# Fitting a minibinder to an aldo/keto reductase

How can a small protein cover nonpolar side chains and satisfy exposed backbone groups while accommodating the charges scattered among them? That is the problem posed by this site on an aldo/keto reductase family oxidoreductase from Lactobacillales. All structures here are models, and every effect on binding comes from a calculation on the interface rather than from an experiment.

Target sequence: MTQQVEKSLQRLGTDYLDIFYIHYPDQDTPKAEVVGALQRLKEAGKIRAIGLSNFSLAQVKEANADGYVDVVEDEFSLLHQQNARDLMPYLKEQGISFVPYFPLASGLLTGKYDQATSFPADDIRSTMADFFEPRFGKICGALAVVRTIAASHGATVSQVVLAWYMQNPLITAVIPGAKQPDQVIQNAAALQLELTPSEYQTIEEAFAGFK

Starting binder, 69 residues: SEANRRRVEAIKALARLLFAQEGYGQWEKIDEEEIRVGEGRFAVVLYKLRRRDDPSDVDYSNIFIRLLN

The predicted pose of the binder on its target:
């Protein structure tokens, strides 16, 4: 563990790391011991935060035995909600930050695709389950609910989806994709959009089949 | 608060790691702004990024963070 951190410092040309992620659990090493060693490096100023990804709830609990885990990044979106069952509630209870990866589901949750959309055979989306029937049709149906709410606010589908995430108490942060300043402004406008409790519930119910 | 400061710093650290791993070259942060929105319920961190191997290649990113009460 210490050798890996020092090698990363050499690669980055600095005497500290901002964060150290354990991407996969090691079966042979007790996870609390690994995180304890990282905590001592954090106290020495060699890393600033301890993060986990791809750990089960049981593995996160083991790694967090002394309360040293700072952040967990794992899959969550309106289309992929499995982590909301147990992992995300545990993280909230422990004060551990949760950051979803793929929050817009590779663009599906922007509303730019419909059932007429197709992809070349060499496009990765031609193999993604979300783009296959009957699942894709169900996604498009749920997105129609989001479009109605977006229209009532004068907002985009993306803005409603981002607003829903930021009003979800199990989600600490979202890092939406943006390549242009106007997309950054459009994404940030989602934080000024306040969904009513009824609108929040309506979205939750529309996507309940993806839990 | 101290808890909010630690939360923001941990999330910013994650974001910097993710940005540094993008593409062939490394991204460097050349500007950063943090603002409070939603009556203080949220922080928005705005980054301007530049590729180290192509200074004309500029990108933008934001991070939305829920703050503790």
């Amino acid at each position: 563990m210490t050798q890996q951190v020092e090698k990363s410092l050499q690669r980055l040309g600095t005497d500290y790391l901002d964060i150290f992620y354990i991407h996969y659990p090691d079966q042979d090493t007790p996870k609390a011991e690994v995180v304890g060693a990282l905590q001592r490096l954090k106290e020495a100023g060699k890393i600033r935060a301890i993060g986990l990804s791809n750990f089960s709830l049981a593995q996160v609990k083991e790694a967090n035995a002394d309360g040293y885990v700072d952040v967990v990044e794992d899959e969550f979106s309106l289309l992929h909600q499995q982590n909301a069952r147990d992992l995300m509630p545990y993280l909230k209870e422990q004060g551990i930050s949760f950051v979803p990866y793929f929050p817009l589901a590779s663009g599906l949750l922007t509303g730019k695709y419909d059932q007429a959309t197709s992809f070349p055979a060499d496009d990765i989306r031609s193999t993604m389950a979300d783009f296959f029937e009957p699942r894709f049709g169900k996604i498009c149906g749920a997105l129609a609910v989001v479009r109605t709410i977006a229209a009532s606010h004068g907002a985009t589908v993306s803005q409603v989806v981002l607003a829903w995430y930021m009003q979800n108490p199990l989600i600490t942060a979202v890092i939406p994709g943006a390549k242009q300043p106007d997309q950054v402004i459009q994404n940030a406008a989602a934080l000024q959009l306040e969904l009513t409790p009824s609108e929040y519930q309506t979205i939750e119910e529309a996507f309940a089949g993806f839990k | 608060s101290e808890a909010n400061r630690r939360r923001v710093e941990a999330i910013k650290a994650l974001a910097r790691l993710l940005f540094a791993q993008e593409g062939y070259g490394q991204w460097e942060k050349i500007d950063e702004e943090e603002i409070r929105v939603g009556e203080g319920r949220f922080a928005v961190v705005l980054y301007k990024l530049r590729r180290r191997d192509d200074p004309s290649d500029v990108d933008y990113s934001n991070i939305f963070i829920r703050l503790l009460n």

The binder's first helix lies against target I19, Y21, V99 and A173. Its third strand runs along the target loop around V174, while its first two strands reach target L191. Each variant is compared with the template, meaning the best design so far.

## L18D

Binder L18, in the first helix, grazes target E73 and I175. What happens when aspartate replaces it?

Prediction: Binding is expected to improve, and L18D enters the template. Binder D18 sits near the like charge of target E73, which does not explain a gain. The benefit may come from removing a poorly placed leucine, or from new packing elsewhere: binder I11, L14 and L46 now meet target V99, E73 and V184, respectively.

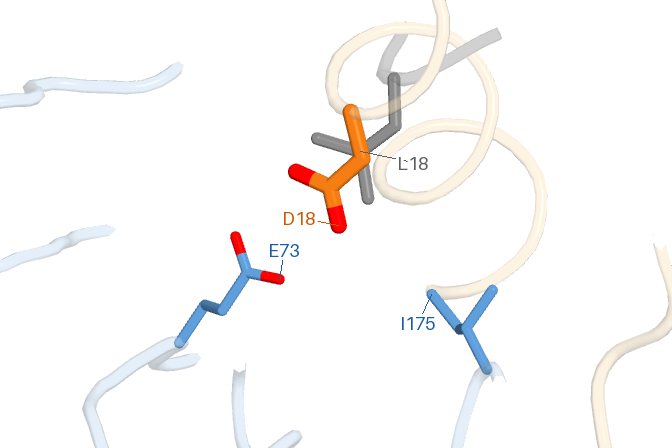
L18D beside target E73 and I175, with the old side chain gray, the new one orange and target residues blue. Dashes in these pictures mark polar contacts in a single prediction; the text counts only contacts that most of the models share.

## S61A

In the third strand, binder S61 makes light contact with target I175. Does removing its hydroxyl matter?

Prediction: The modelled affinity is higher, so S61A is carried forward. A61 brushes target A178 and V184, and binder F19 settles against target I175, although binder I11 leaves target V99. Alanine plausibly suits these nonpolar surroundings because it has no hydroxyl to strip of water.

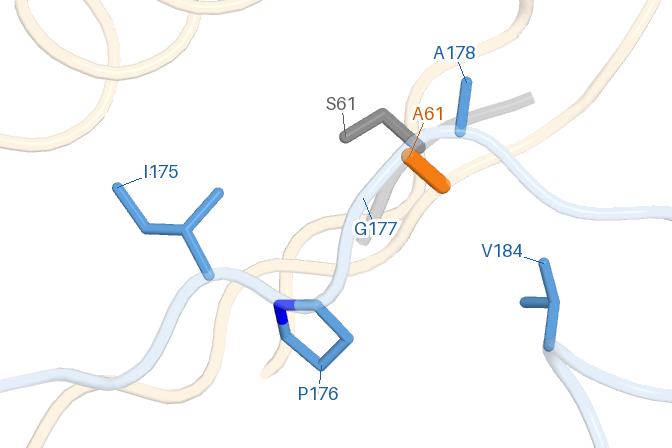
S61A with target I175, P176, G177, A178 and V184.

## L49W

Binder L49, in the second strand, has no consistent partner on the target. What does a much larger tryptophan do here?

Prediction: Computed binding is about the same, and the template keeps leucine. W49 finds no lasting contact either, so its extra surface probably goes unused.

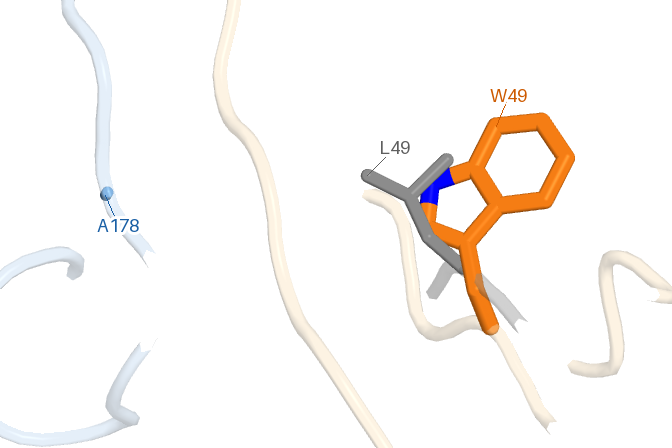
L49W shown with target A178.

## A10Y

Binder A10, in the first helix, just reaches target I19 and A49. How does tyrosine compare?

Prediction: There is little change in predicted affinity, and alanine stays. Y10 rests against target A49, V71 and S97 and hydrogen bonds to S97. The cost of fitting and desolvating the ring may offset these additions.

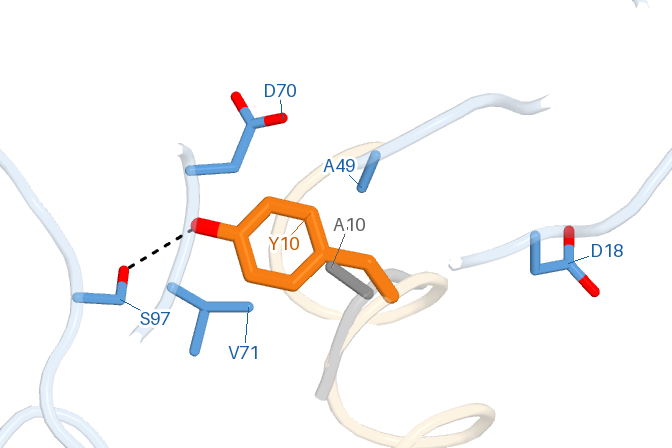
A10Y among target D18, A49, D70, V71 and S97.

## R16E

From the first helix, binder R16 forms a salt bridge with target D18. What follows when glutamate reverses its charge?

Prediction: The change is predicted to leave binding much as it was, and it is not kept. E16 puts a negative charge near target D18, while binder E9 ceases to lie close to that residue. One repulsion may replace another, or water may screen these charges.

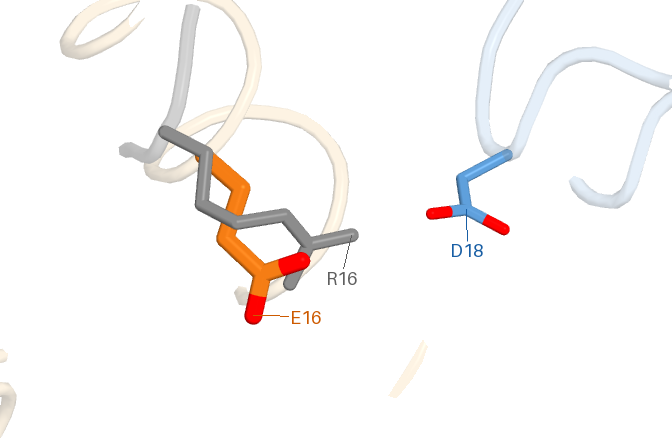
R16E next to target D18.

## R41Y

Binder R41, in the second strand, makes a salt bridge with target E194. How does the design fare with tyrosine there?

Prediction: This change is predicted to impair binding, so arginine remains. Y41 has no stable contact with the target. The likely cause is the loss of a charge pair with nothing to replace it.

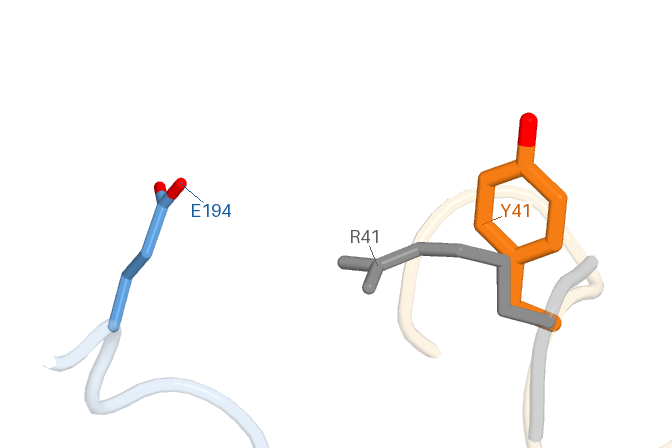
R41Y with target E194.

## I65K

Binder I65, in the third strand, lightly contacts target M166, T172 and A173. What is the effect of lysine?

Prediction: A large predicted loss follows, and the template keeps isoleucine. The binder can no longer be placed reliably, so its contacts cannot be read. One possibility is that a long, charged side chain is costly where the strand closely approaches uncharged target residues.

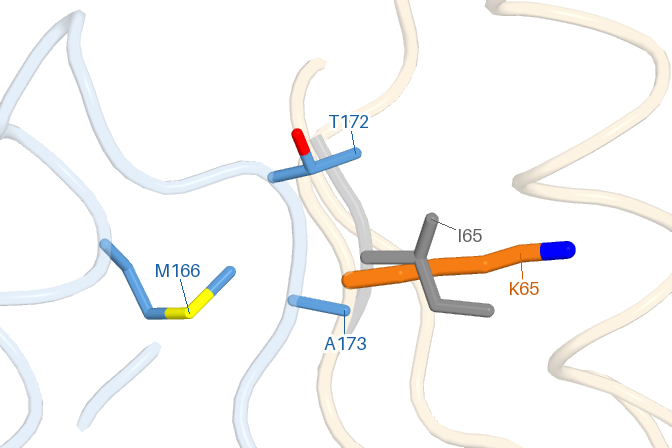
I65K with target M166, T172 and A173.

## G40R

Binder G40, in the second strand, makes no regular contact with the target. What happens when it becomes arginine?

Prediction: The predicted affinity is much higher, and G40R joins the template. R40 lies against target Q167. Binder I11, L17 and I35 gain packing with target V99, I19 and L191, respectively, while binder A15 and F19 lose theirs with target I175. Such scattered shifts suggest that replacing flexible glycine helps seat the whole binder.

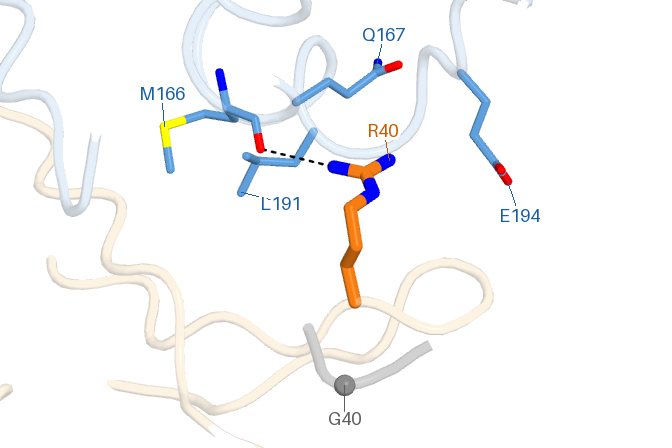
G40R near target M166, Q167, L191 and E194, with the old binder superimposed on the new pose.

## D59E

Binder D59, in the third strand, leans against target K179 and forms a salt bridge with it. Does lengthening the acid by one carbon make a difference?

Prediction: Modelled binding holds roughly level, and aspartate stays. E59 keeps both interactions, presumably because the flexible lysine accommodates either length.

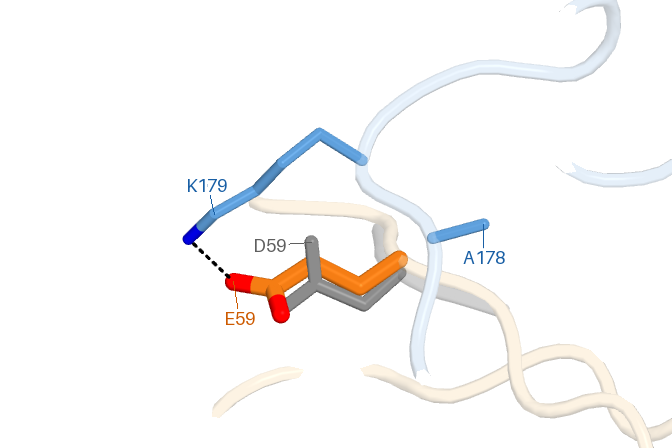
D59E beside target A178 and K179.

## R40H

Binder R40 rests on target Q167. How does the shorter, mostly neutral histidine perform in its place?

Prediction: The two are similar in predicted affinity, so R40 is retained. H40 only skims Q167, and binder A15 regains contact with target I175. The earlier gain therefore seems to owe more to replacing glycine than to arginine's charge or reach.

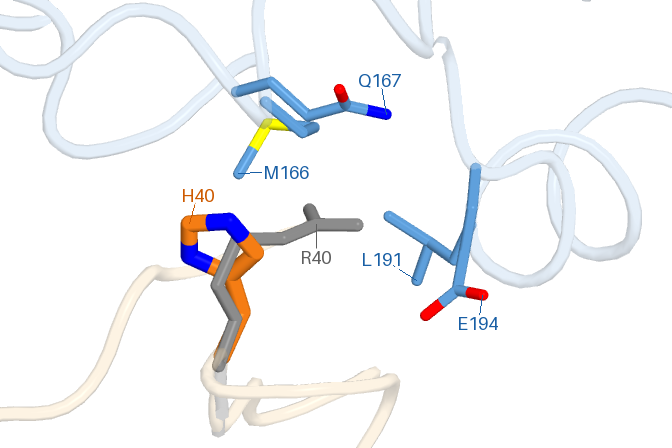
R40H near target M166, Q167, L191 and E194.

## D59W

Binder D59 still pairs with target K179. What comes of trading its charge for a broad aromatic ring?

Prediction: Neither a clear gain nor a clear loss is predicted, and the template stands. W59 spreads over target G177, A178 and K179. Binder D57 takes up a salt bridge to K179, and the backbone of binder V58 hydrogen bonds to that lysine, which may compensate for the missing acid.

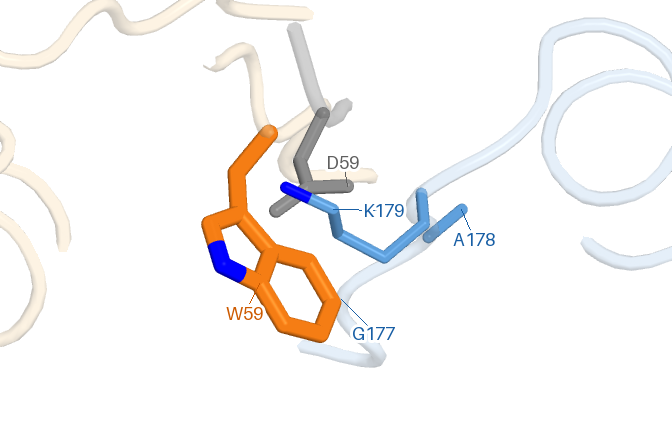
D59W with target G177, A178 and K179.

## I65T

In the current template, binder I65 sits against target A173. What does the smaller, more polar threonine do?

Prediction: Expected affinity hardly moves, and isoleucine stays. T65 preserves the contact with A173, though binder N62 loses a hydrogen bond to the backbone of target V184. Unlike lysine, threonine is uncharged and branched at its beta carbon, a shape that favors strands, which may explain why it is tolerated.

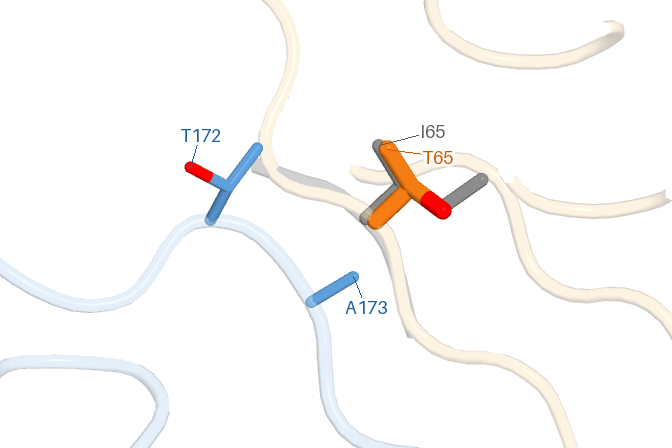
I65T beside target T172 and A173.

## F42W

From the second strand, binder F42 contacts target M166 and L191. How does this nonpolar patch respond to a larger ring?

Prediction: Binding is computed to be about equal, and phenylalanine remains. W42 engages the same two residues. Binder R66 gains some packing while binder I35, V37 and F64 each lose some, so the added bulk appears mainly to redistribute contacts.

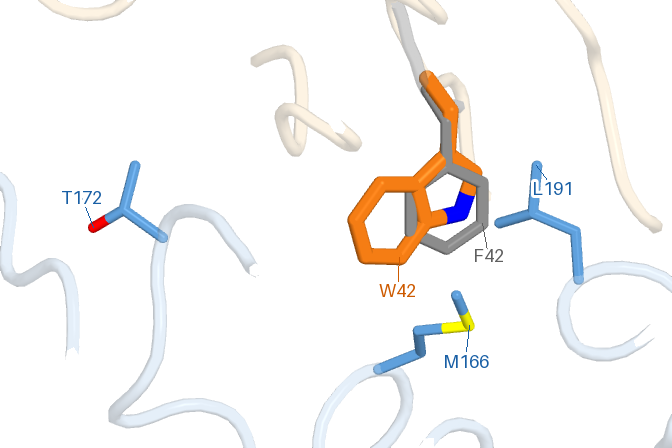
F42W with target M166, T172 and L191.

## L46I

Binder L46, also in the second strand, nestles against target V184. Does moving its branch point matter?

Prediction: The variant roughly matches the template in predicted affinity and is not adopted. I46 still meets V184, suggesting that either nonpolar shape serves.

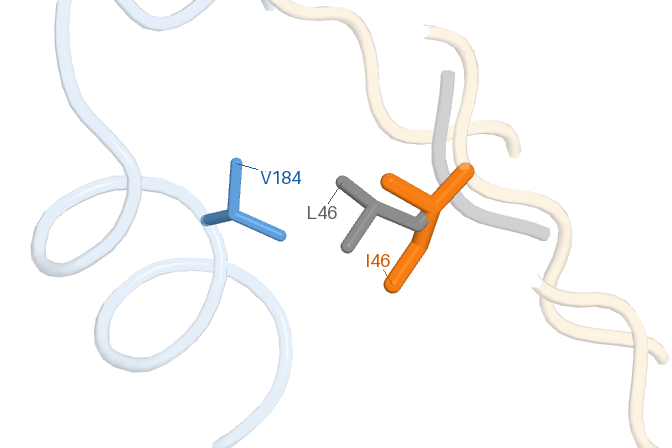
L46I next to target V184.

## D18N

Binder D18 remains close to the negative charge of target E73. What happens with neutral asparagine?

Prediction: No appreciable change in binding is predicted, so aspartate stays. N18 exchanges the like-charge pairing for a hydrogen bond to E73. The contacts do not explain the tie, though small size and polarity may count for more here than charge.

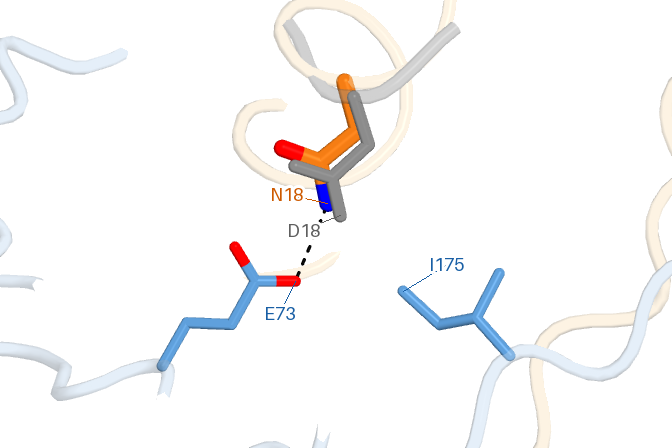
D18N beside target E73 and I175.

## The resulting design

The best design overall is L18D+G40R+S61A, with a confidently modelled interface and a far higher predicted affinity than the start.

Final sequence: SEANRRRVEAIKALARLDFAQEGYGQWEKIDEEEIRVGERRFAVVLYKLRRRDDPSDVDYANIFIRLLN

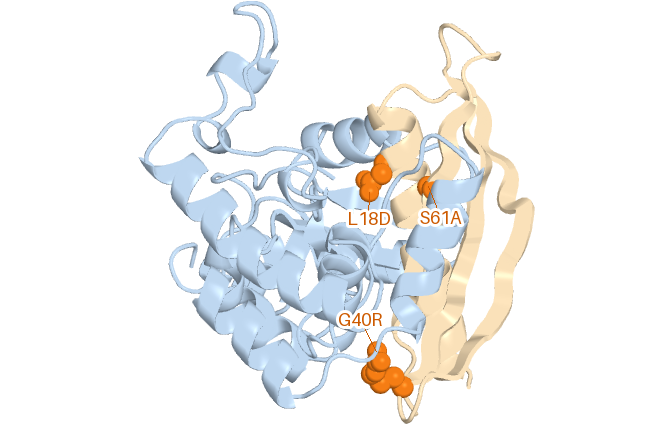
The final complex, with the target pale blue, the binder pale orange and the side chains changed by L18D+G40R+S61A as orange spheres.

## What this target wants from a binder

The predictions favor a strand paired with the target's loop. Binder Y60, N62, F64 and R66 make backbone hydrogen bonds with target A178, P176, V174 and T172, respectively. The aromatic binder residues F42 and F64 cover target M166 and L191, while nonpolar I11, L14 and L17 on the binder helix cover the target's strands. Of these positions only 42 is varied, so their roles rest mostly on the modelled structure.

Among the binder positions tested, the predictions favor arginine or histidine over glycine at 40, alanine over serine at 61, and a small polar residue over leucine at 18. They also favor keeping arginine at 41, which can pair with target E194, and an uncharged, beta-branched residue at 65. Position 42 accepts either aromatic tried, 46 either leucine or isoleucine, and 59 an acid or tryptophan.

The changes to avoid are tyrosine at binder position 41 and, above all, lysine at 65. Extra bulk at 10 or 49 brings no predicted gain, even where it adds contacts.